The target is the PBS-linker domain of the phycobiliprotein ApcE from Synechocystis sp., part of the light-harvesting phycobilisome. The starting site is a largely helical surface mixing aromatic, small and basic side chains, which a 68-residue minibinder meets mainly through its second helix.

Target sequence: LGAKVFRLNGGLPGAKVGKNTGTSVKFGESSTQALIRAAYRQVFGRDLYEGQRLSVAEIQLENGDISVREFIKRLAKSELFLKLYWAPHYVCKAIEYMHRRLLGRPTYGRQEMNQYFDIASKQGFYAVVEAMIDSKEYSDAFGEDTVPYERYLTPGGLQMRSARVGSLREDIGQRVD

Starting binder: DLIENPEEFKDTDDYYQVRFEIITAMRQYKEGKLDEAILDTPEFKRYVRIYARVNGMTPEEVRAEILQ

Here is the predicted structure of the unmutated complex.
Amino acid sequence: LGAKVFRLNGGLPGAKVGKNTGTSVKFGESSTQALIRAAYRQVFGRDLYEGQRLSVAEIQLENGDISVREFIKRLAKSELFLKLYWAPHYVCKAIEYMHRRLLGRPTYGRQEMNQYFDIASKQGFYAVVEAMIDSKEYSDAFGEDTVPYERYLTPGGLQMRSARVGSLREDIGQRVD
Amino acid sequence: DLIENPEEFKDTDDYYQVRFEIITAMRQYKEGKLDEAILDTPEFKRYVRIYARVNGMTPEEVRAEILQ
């Protein structure tokens, strides 16, 4: 960084950190490190311990062997992402989390939920990741080299009737036993 | 075992989960990956009964479709 602060395009040719990530280069940090940190925060919702980092994917990104889009895909297919956002949740809740983390918005409506539900049930978790990140919307919003970011952060925009439950079993009237 | 309003229940996260479990079992069986012991667990039998009731099937018919 030196004595002068410059805004960089994430440290890679054509790569950039999205506008709403709140990320800037920290003192002593390369722009590639800032881009990777922004990706971890967006995809996992937290900073990672060293042992949780995807060292091989980071090196491949730094070397130009993979795009930012591919790096995001590697993060979303990781065991950590599965443990945070897929495995502990009902499928509809998991799909909602994946929209927020990978497309920067909530799931919009039943038709969109059904689309990803069909992929999840018929092809599995990894296919949902592929479908979201390879989507036209992802291409239009982020392309190959932009770290995803939150695009719609209004409370009123969440009036879609996604099933939000405070207590999974205790709030439903559909007990069989 | 009461589902008082099946059409409203179809739109709930709980029923989506029931569907997810049944369809996943169907897929896993076709892929040779299904641990068939799960079919005899109380939890899965409950999914089968709910799915059967919503779709106008017997539990035996649902089980048979999983094992196709």

At the start, binder Tyr16, Arg19, Phe20 and Ile23 surround target Phe117, while binder Asp11, Gln17 and Arg27 add polar contacts. Every structure and change in binding here comes from computation, and none from experiment.

What does p.Phe20Met do to the starting binder? Computed binding goes down sharply. The binder's ring lies against target Val91, Phe117, Ala120 and Ser121, and the mutant cannot be placed reliably. A flexible chain probably fills that space less well.

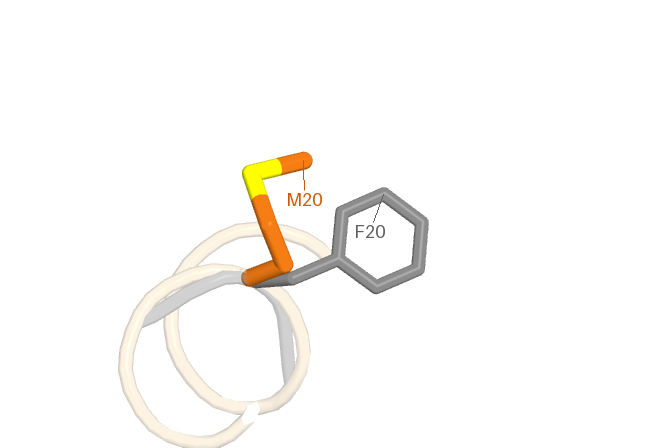
Close-up of p.Phe20Met, with the old side chain gray, the new one orange and target residues, wherever drawn, blue. Only one of the repeated predictions is pictured each time, with dashes for its possible hydrogen bonds; some don't hold up in repeat predictions, and the text doesn't count them.

How does p.Asp14Leu, also in helix 2, fare? It is predicted to be helpful, and becomes the best design so far. Aspartate only grazes target Tyr90, whereas leucine rests against it as the binder shifts. A nonpolar side chain plausibly suits that aromatic surface better.

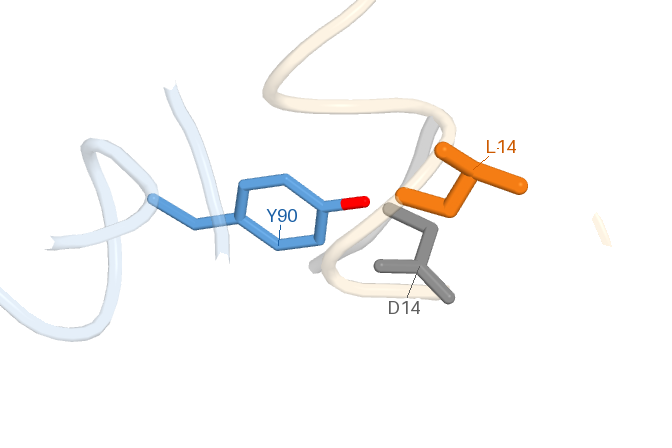
Binder p.Asp14Leu beside target Tyr90.

What if p.Arg27Gln is added? The predicted effect is strongly negative. This helix 2 arginine hydrogen-bonds to the backbone of target Ser121 and Lys122 and pairs with target Asp177. Glutamine yields no dependable model, so which loss matters is unclear.

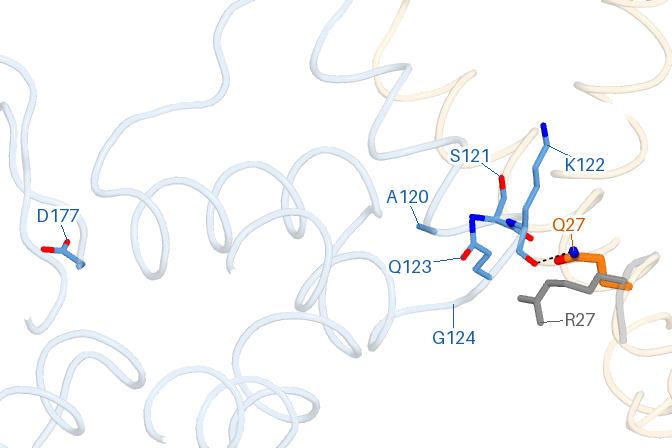
Binder p.Arg27Gln with target Ser121, Lys122 and Asp177.

What comes of p.Asp13Tyr, early in helix 2? Computed binding goes up, and the substitution is kept. Aspartate hardly reaches the target, but tyrosine nestles among its Tyr90, Cys92, Lys93, Glu96 and loop residues Leu168 to Glu170. It hydrogen-bonds to target Glu96 and, backbone to backbone, to target Arg169. The binder shifts, its Glu8 and Asp11 forming salt bridges with target Arg169 and Arg110 respectively. A ring with a polar tip seems to suit this mixed surface.

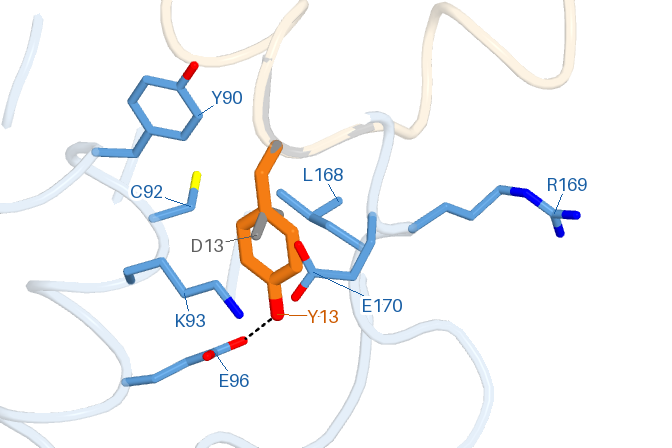
Binder p.Asp13Tyr among target Tyr90, Glu96 and Arg169.

How does helix 2 take p.Tyr16Leu? The substitution is computed to be very unfavorable. Tyrosine touches target Cys92, Phe117 and Leu168 and hydrogen-bonds to target Asn114; with leucine, the binder's placement is uncertain. A short, branched side chain may fit poorly here.

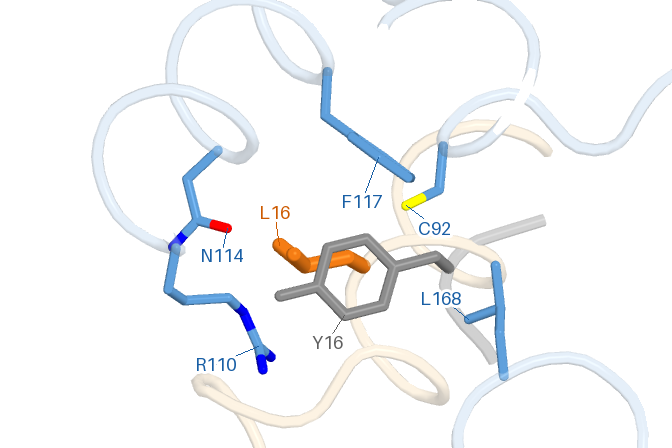
Binder p.Tyr16Leu with target Cys92, Asn114 and Phe117.

What about p.Tyr13Asp + p.Tyr29His? Computed binding goes down. Aspartate gives up Tyr13's network, and binder Glu8 and Asp11 lose their salt bridges. Binder position 29, in helix 2, has no lasting target contact either way, so position 13 is the likelier cause, though this pair cannot prove it.

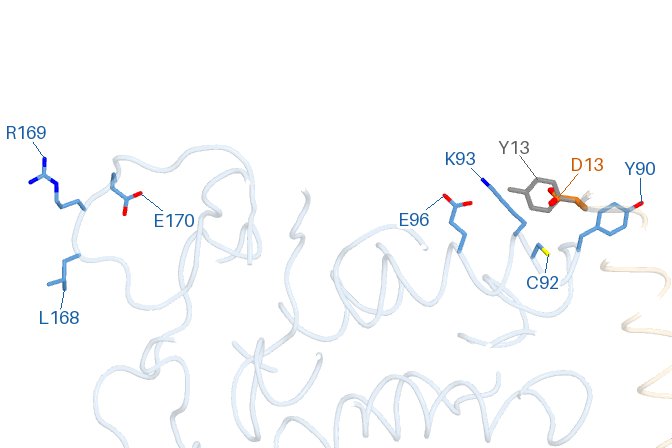
Binder p.Tyr13Asp with target Tyr90, Glu96 and Arg169.

Where does p.Asp1Met + p.Arg27Tyr lead? The predicted effect is positive, and both are carried forward. At the binder's N-terminus, methionine lies along target Arg175 and Val176, where aspartate only brushes Arg175. Binder Tyr27 keeps contact with target Lys122 but loses arginine's hydrogen bonds to the backbone. Added nonpolar contact may help, but neither substitution can be credited alone.

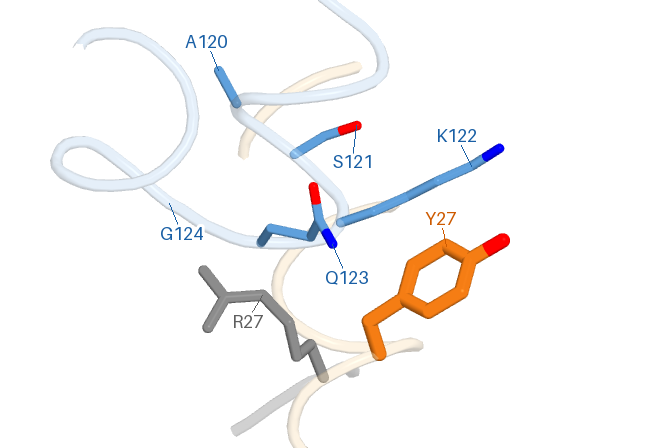
Binder p.Arg27Tyr near target Ser121 and Lys122.

What happens with p.Phe20Thr + p.Thr24Tyr in helix 2? The pair is predicted to be very harmful, and no trustworthy complex emerges. Threonine removes the ring beside target Phe117, while tyrosine adds bulk where the binder just skims target Ser121. Losing the ring could suffice, judging from p.Phe20Met.

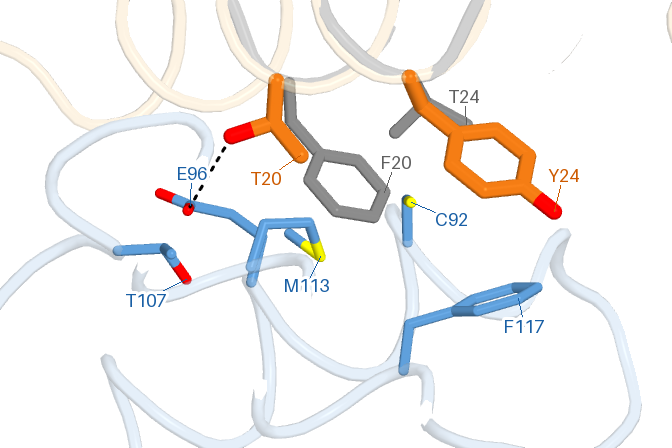
Binder p.Phe20Thr + p.Thr24Tyr with target Cys92, Met113 and Phe117.

And p.Gln17Tyr, in the same helix? Computed binding goes down steeply. Glutamine leans on target Tyr90 and hydrogen-bonds to the backbone of target Val91. The mutant has no convincing placement, perhaps because a bulky ring cannot reproduce that geometry.

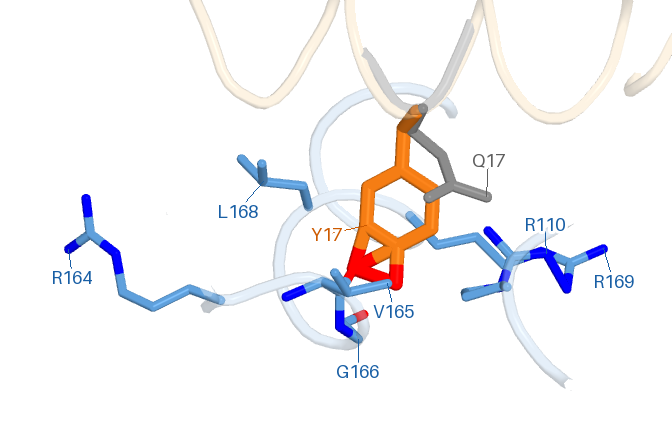
Binder p.Gln17Tyr with target Arg110, Arg164 and Leu168.

What does p.Phe9Leu do in helix 1? It is computed to be unfavorable. Phenylalanine contacts target Val176, whereas leucine merely grazes target Asp171, and binder Ile50 loses Val176 too. The larger ring may help hold this target loop.

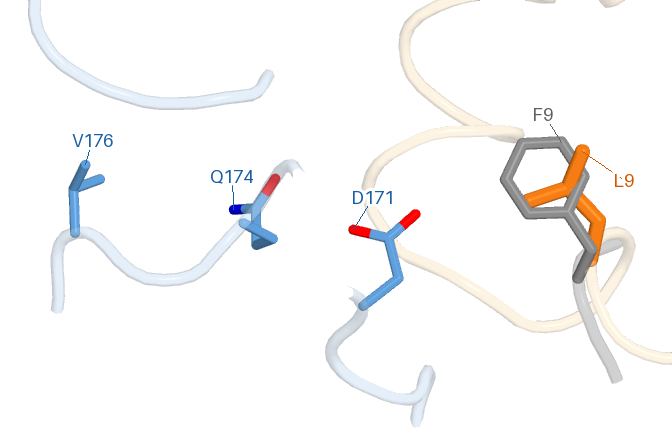
Binder p.Phe9Leu with target Asp171, Gln174 and Val176.

How does p.Arg19Phe, in helix 2, turn out? The predicted effect is negative. Both side chains touch target Phe117, but in the mutant binder Ile23 loses target Phe117 and Ser121. Despite gains elsewhere, the new ring may disturb its neighbor's fit.

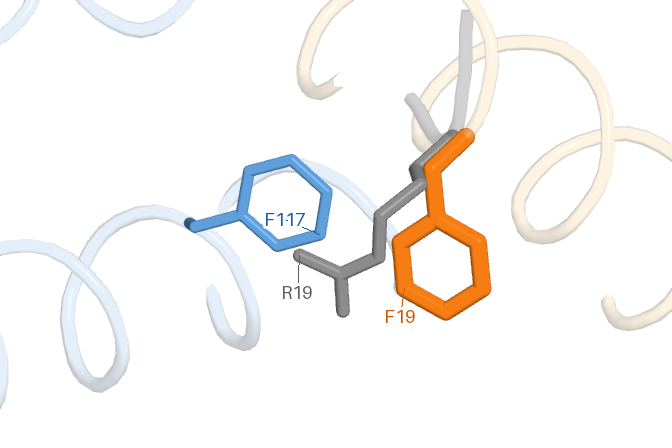
Binder p.Arg19Phe beside target Phe117.

What follows from p.Gln17Leu? It is predicted to be very harmful, leaving the binder's position unresolved. Leucine's side chain cannot hydrogen-bond to the backbone of target Val91. Together with the tyrosine mutant, this suggests a need for a slim, polar group.

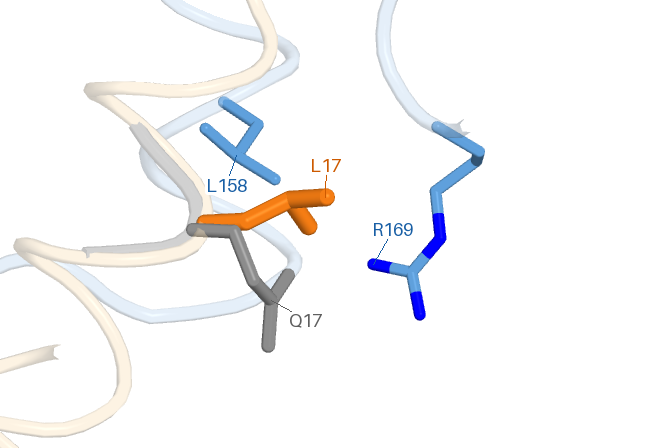
Binder p.Gln17Leu with target Leu158 and Arg169.

What of p.Thr12Ser + p.Gln17Glu? The pair is predicted to be harmless, but brings no gain and is not kept. In the binder's loop, serine loosens threonine's contact with target Arg169 and Asp171. Glutamate, shaped much like glutamine, retains the modelled contact with target Tyr90 and the hydrogen bond to target Val91, which may explain the tolerance.

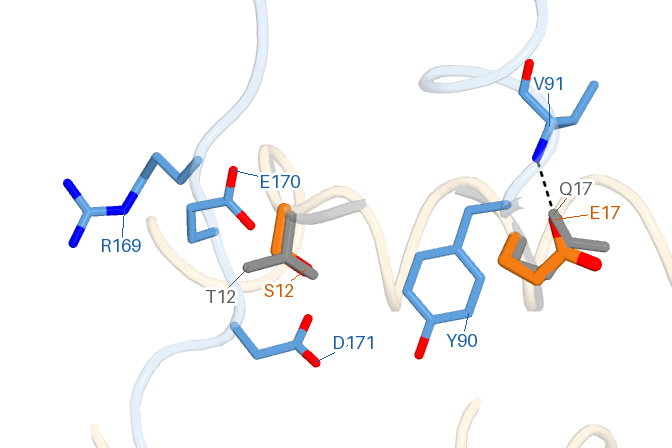
Binder p.Thr12Ser + p.Gln17Glu with target Tyr90, Val91 and Arg169.

How does the N-terminus respond to p.Met1Tyr? Computed binding goes down slightly. Tyrosine settles against target Ile172 and Gly173 instead of Arg175 and Val176, and binder Thr12 loses target Arg169. The new contacts apparently do not quite repay the old.

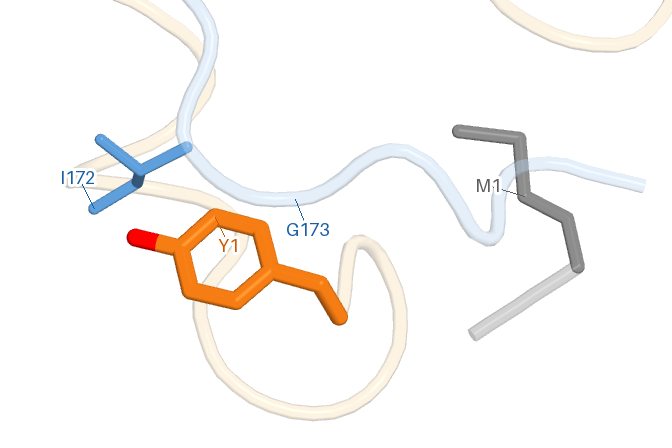
Binder p.Met1Tyr with target Ile172 and Gly173.

What does p.Tyr13Asp + p.Leu14Asp bring? The predicted effect is strongly negative. The binder shifts, its Asp13 pairing with target Arg110 and its Asp14 with target Arg161. These salt bridges seem a poor exchange for the close fit of tyrosine and leucine around target Tyr90.

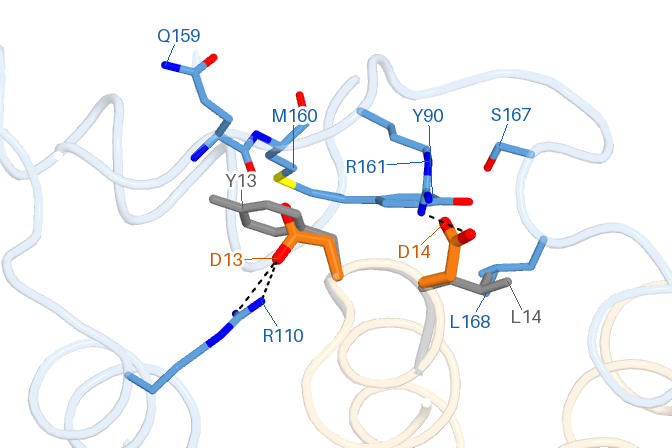
Binder p.Tyr13Asp + p.Leu14Asp with target Tyr90, Arg110 and Arg161.

And p.Tyr13Asp alone? It is computed to be very unfavorable, with no reliable arrangement of the complex. This isolates binder Tyr13, which spans the target's helix and loop. Aspartate lacks that reach and may also be repelled by target Glu96.

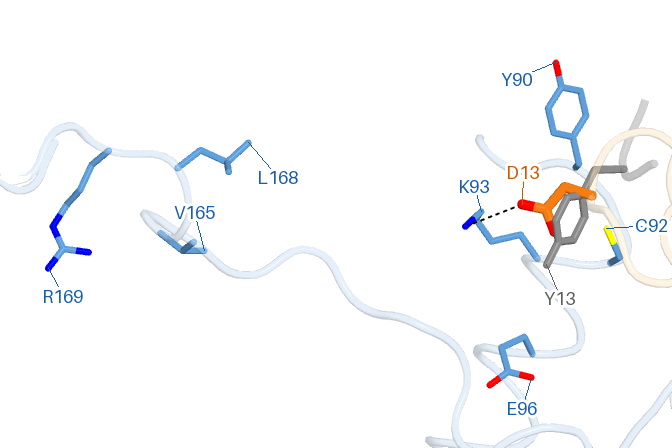
Binder p.Tyr13Asp with target Lys93, Glu96 and Leu168.

What changes with p.Asp11Gln in helix 1? Computed binding holds about level, so aspartate stays. A hydrogen bond replaces the salt bridge to target Arg110, and the backbone bond to target Arg169 survives. The charge itself appears dispensable.

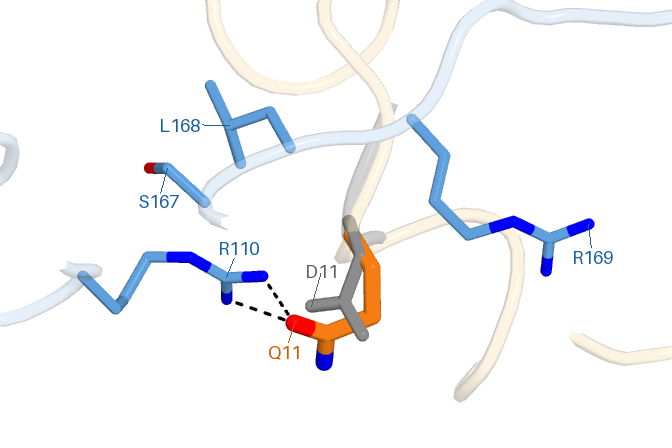
Binder p.Asp11Gln with target Arg110 and Arg169.

How does p.Tyr16Met compare? The predicted effect is roughly neutral, and the best design so far stands. Methionine keeps the contacts with target Cys92, Phe117 and Leu168 without the hydrogen bond to target Asn114. Leucine's failure therefore probably reflects shape more than a missing ring or hydroxyl.

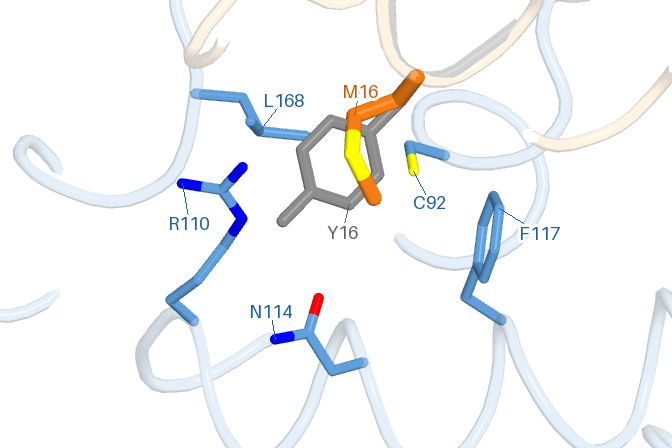
Binder p.Tyr16Met with target Cys92, Asn114 and Phe117.

What does p.Leu14Asp do by itself? Computed binding goes down greatly. Leucine links target Tyr90, Asp171 and Val176, whereas aspartate turns to hydrogen-bond with target Gln174. Binder Phe9 also loses target Val176, suggesting that leucine supports a wider nonpolar cluster.

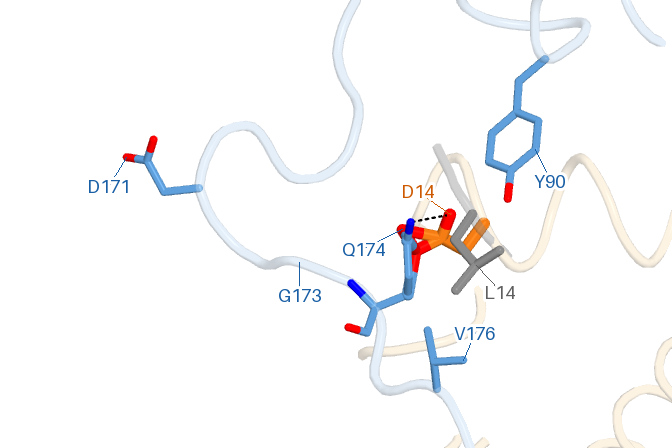
Binder p.Leu14Asp with target Tyr90, Gln174 and Val176.

The best design overall carries p.Asp1Met + p.Asp13Tyr + p.Asp14Leu + p.Arg27Tyr. Its predicted binding is far better than the starting binder's, and its interface is modelled with confidence.

Final binder: MLIENPEEFKDTYLYYQVRFEIITAMYQYKEGKLDEAILDTPEFKRYVRIYARVNGMTPEEVRAEILQ

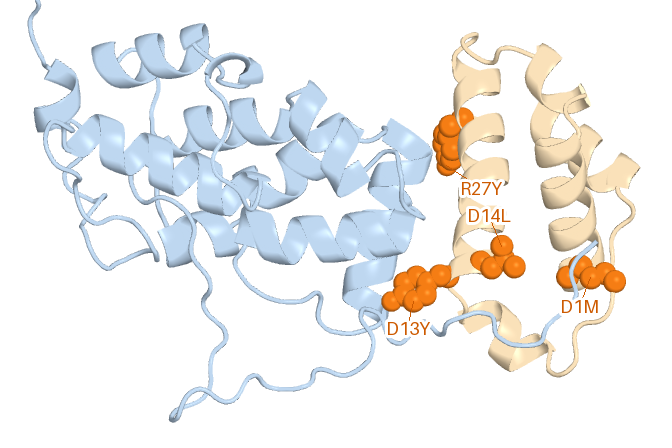
The final complex, with the target pale blue, the binder pale orange and side chains that differ from the start as orange spheres.

What, then, does this target want? The predictions favor an interface carried by binder helix 2: tyrosine at 13, between target Glu96 and the loop around Arg169; nonpolar leucine at 14, against target Tyr90; and phenylalanine at 20, beside target Phe117. Binder position 16 takes tyrosine or methionine, and 17 a slim, polar side chain reaching the backbone of target Val91. At the edges, they favor binder Phe9 near target Val176, binder Arg19 on target Phe117, and the binder's Met1 and Tyr27 as a pair, while position 11 accepts aspartate or glutamine.

On the binder, the predictions argue against aspartate at 13 or 14, leucine at 9, 16 or 17, tyrosine at 17, phenylalanine at 19, glutamine at 27, and giving up the ring at 20.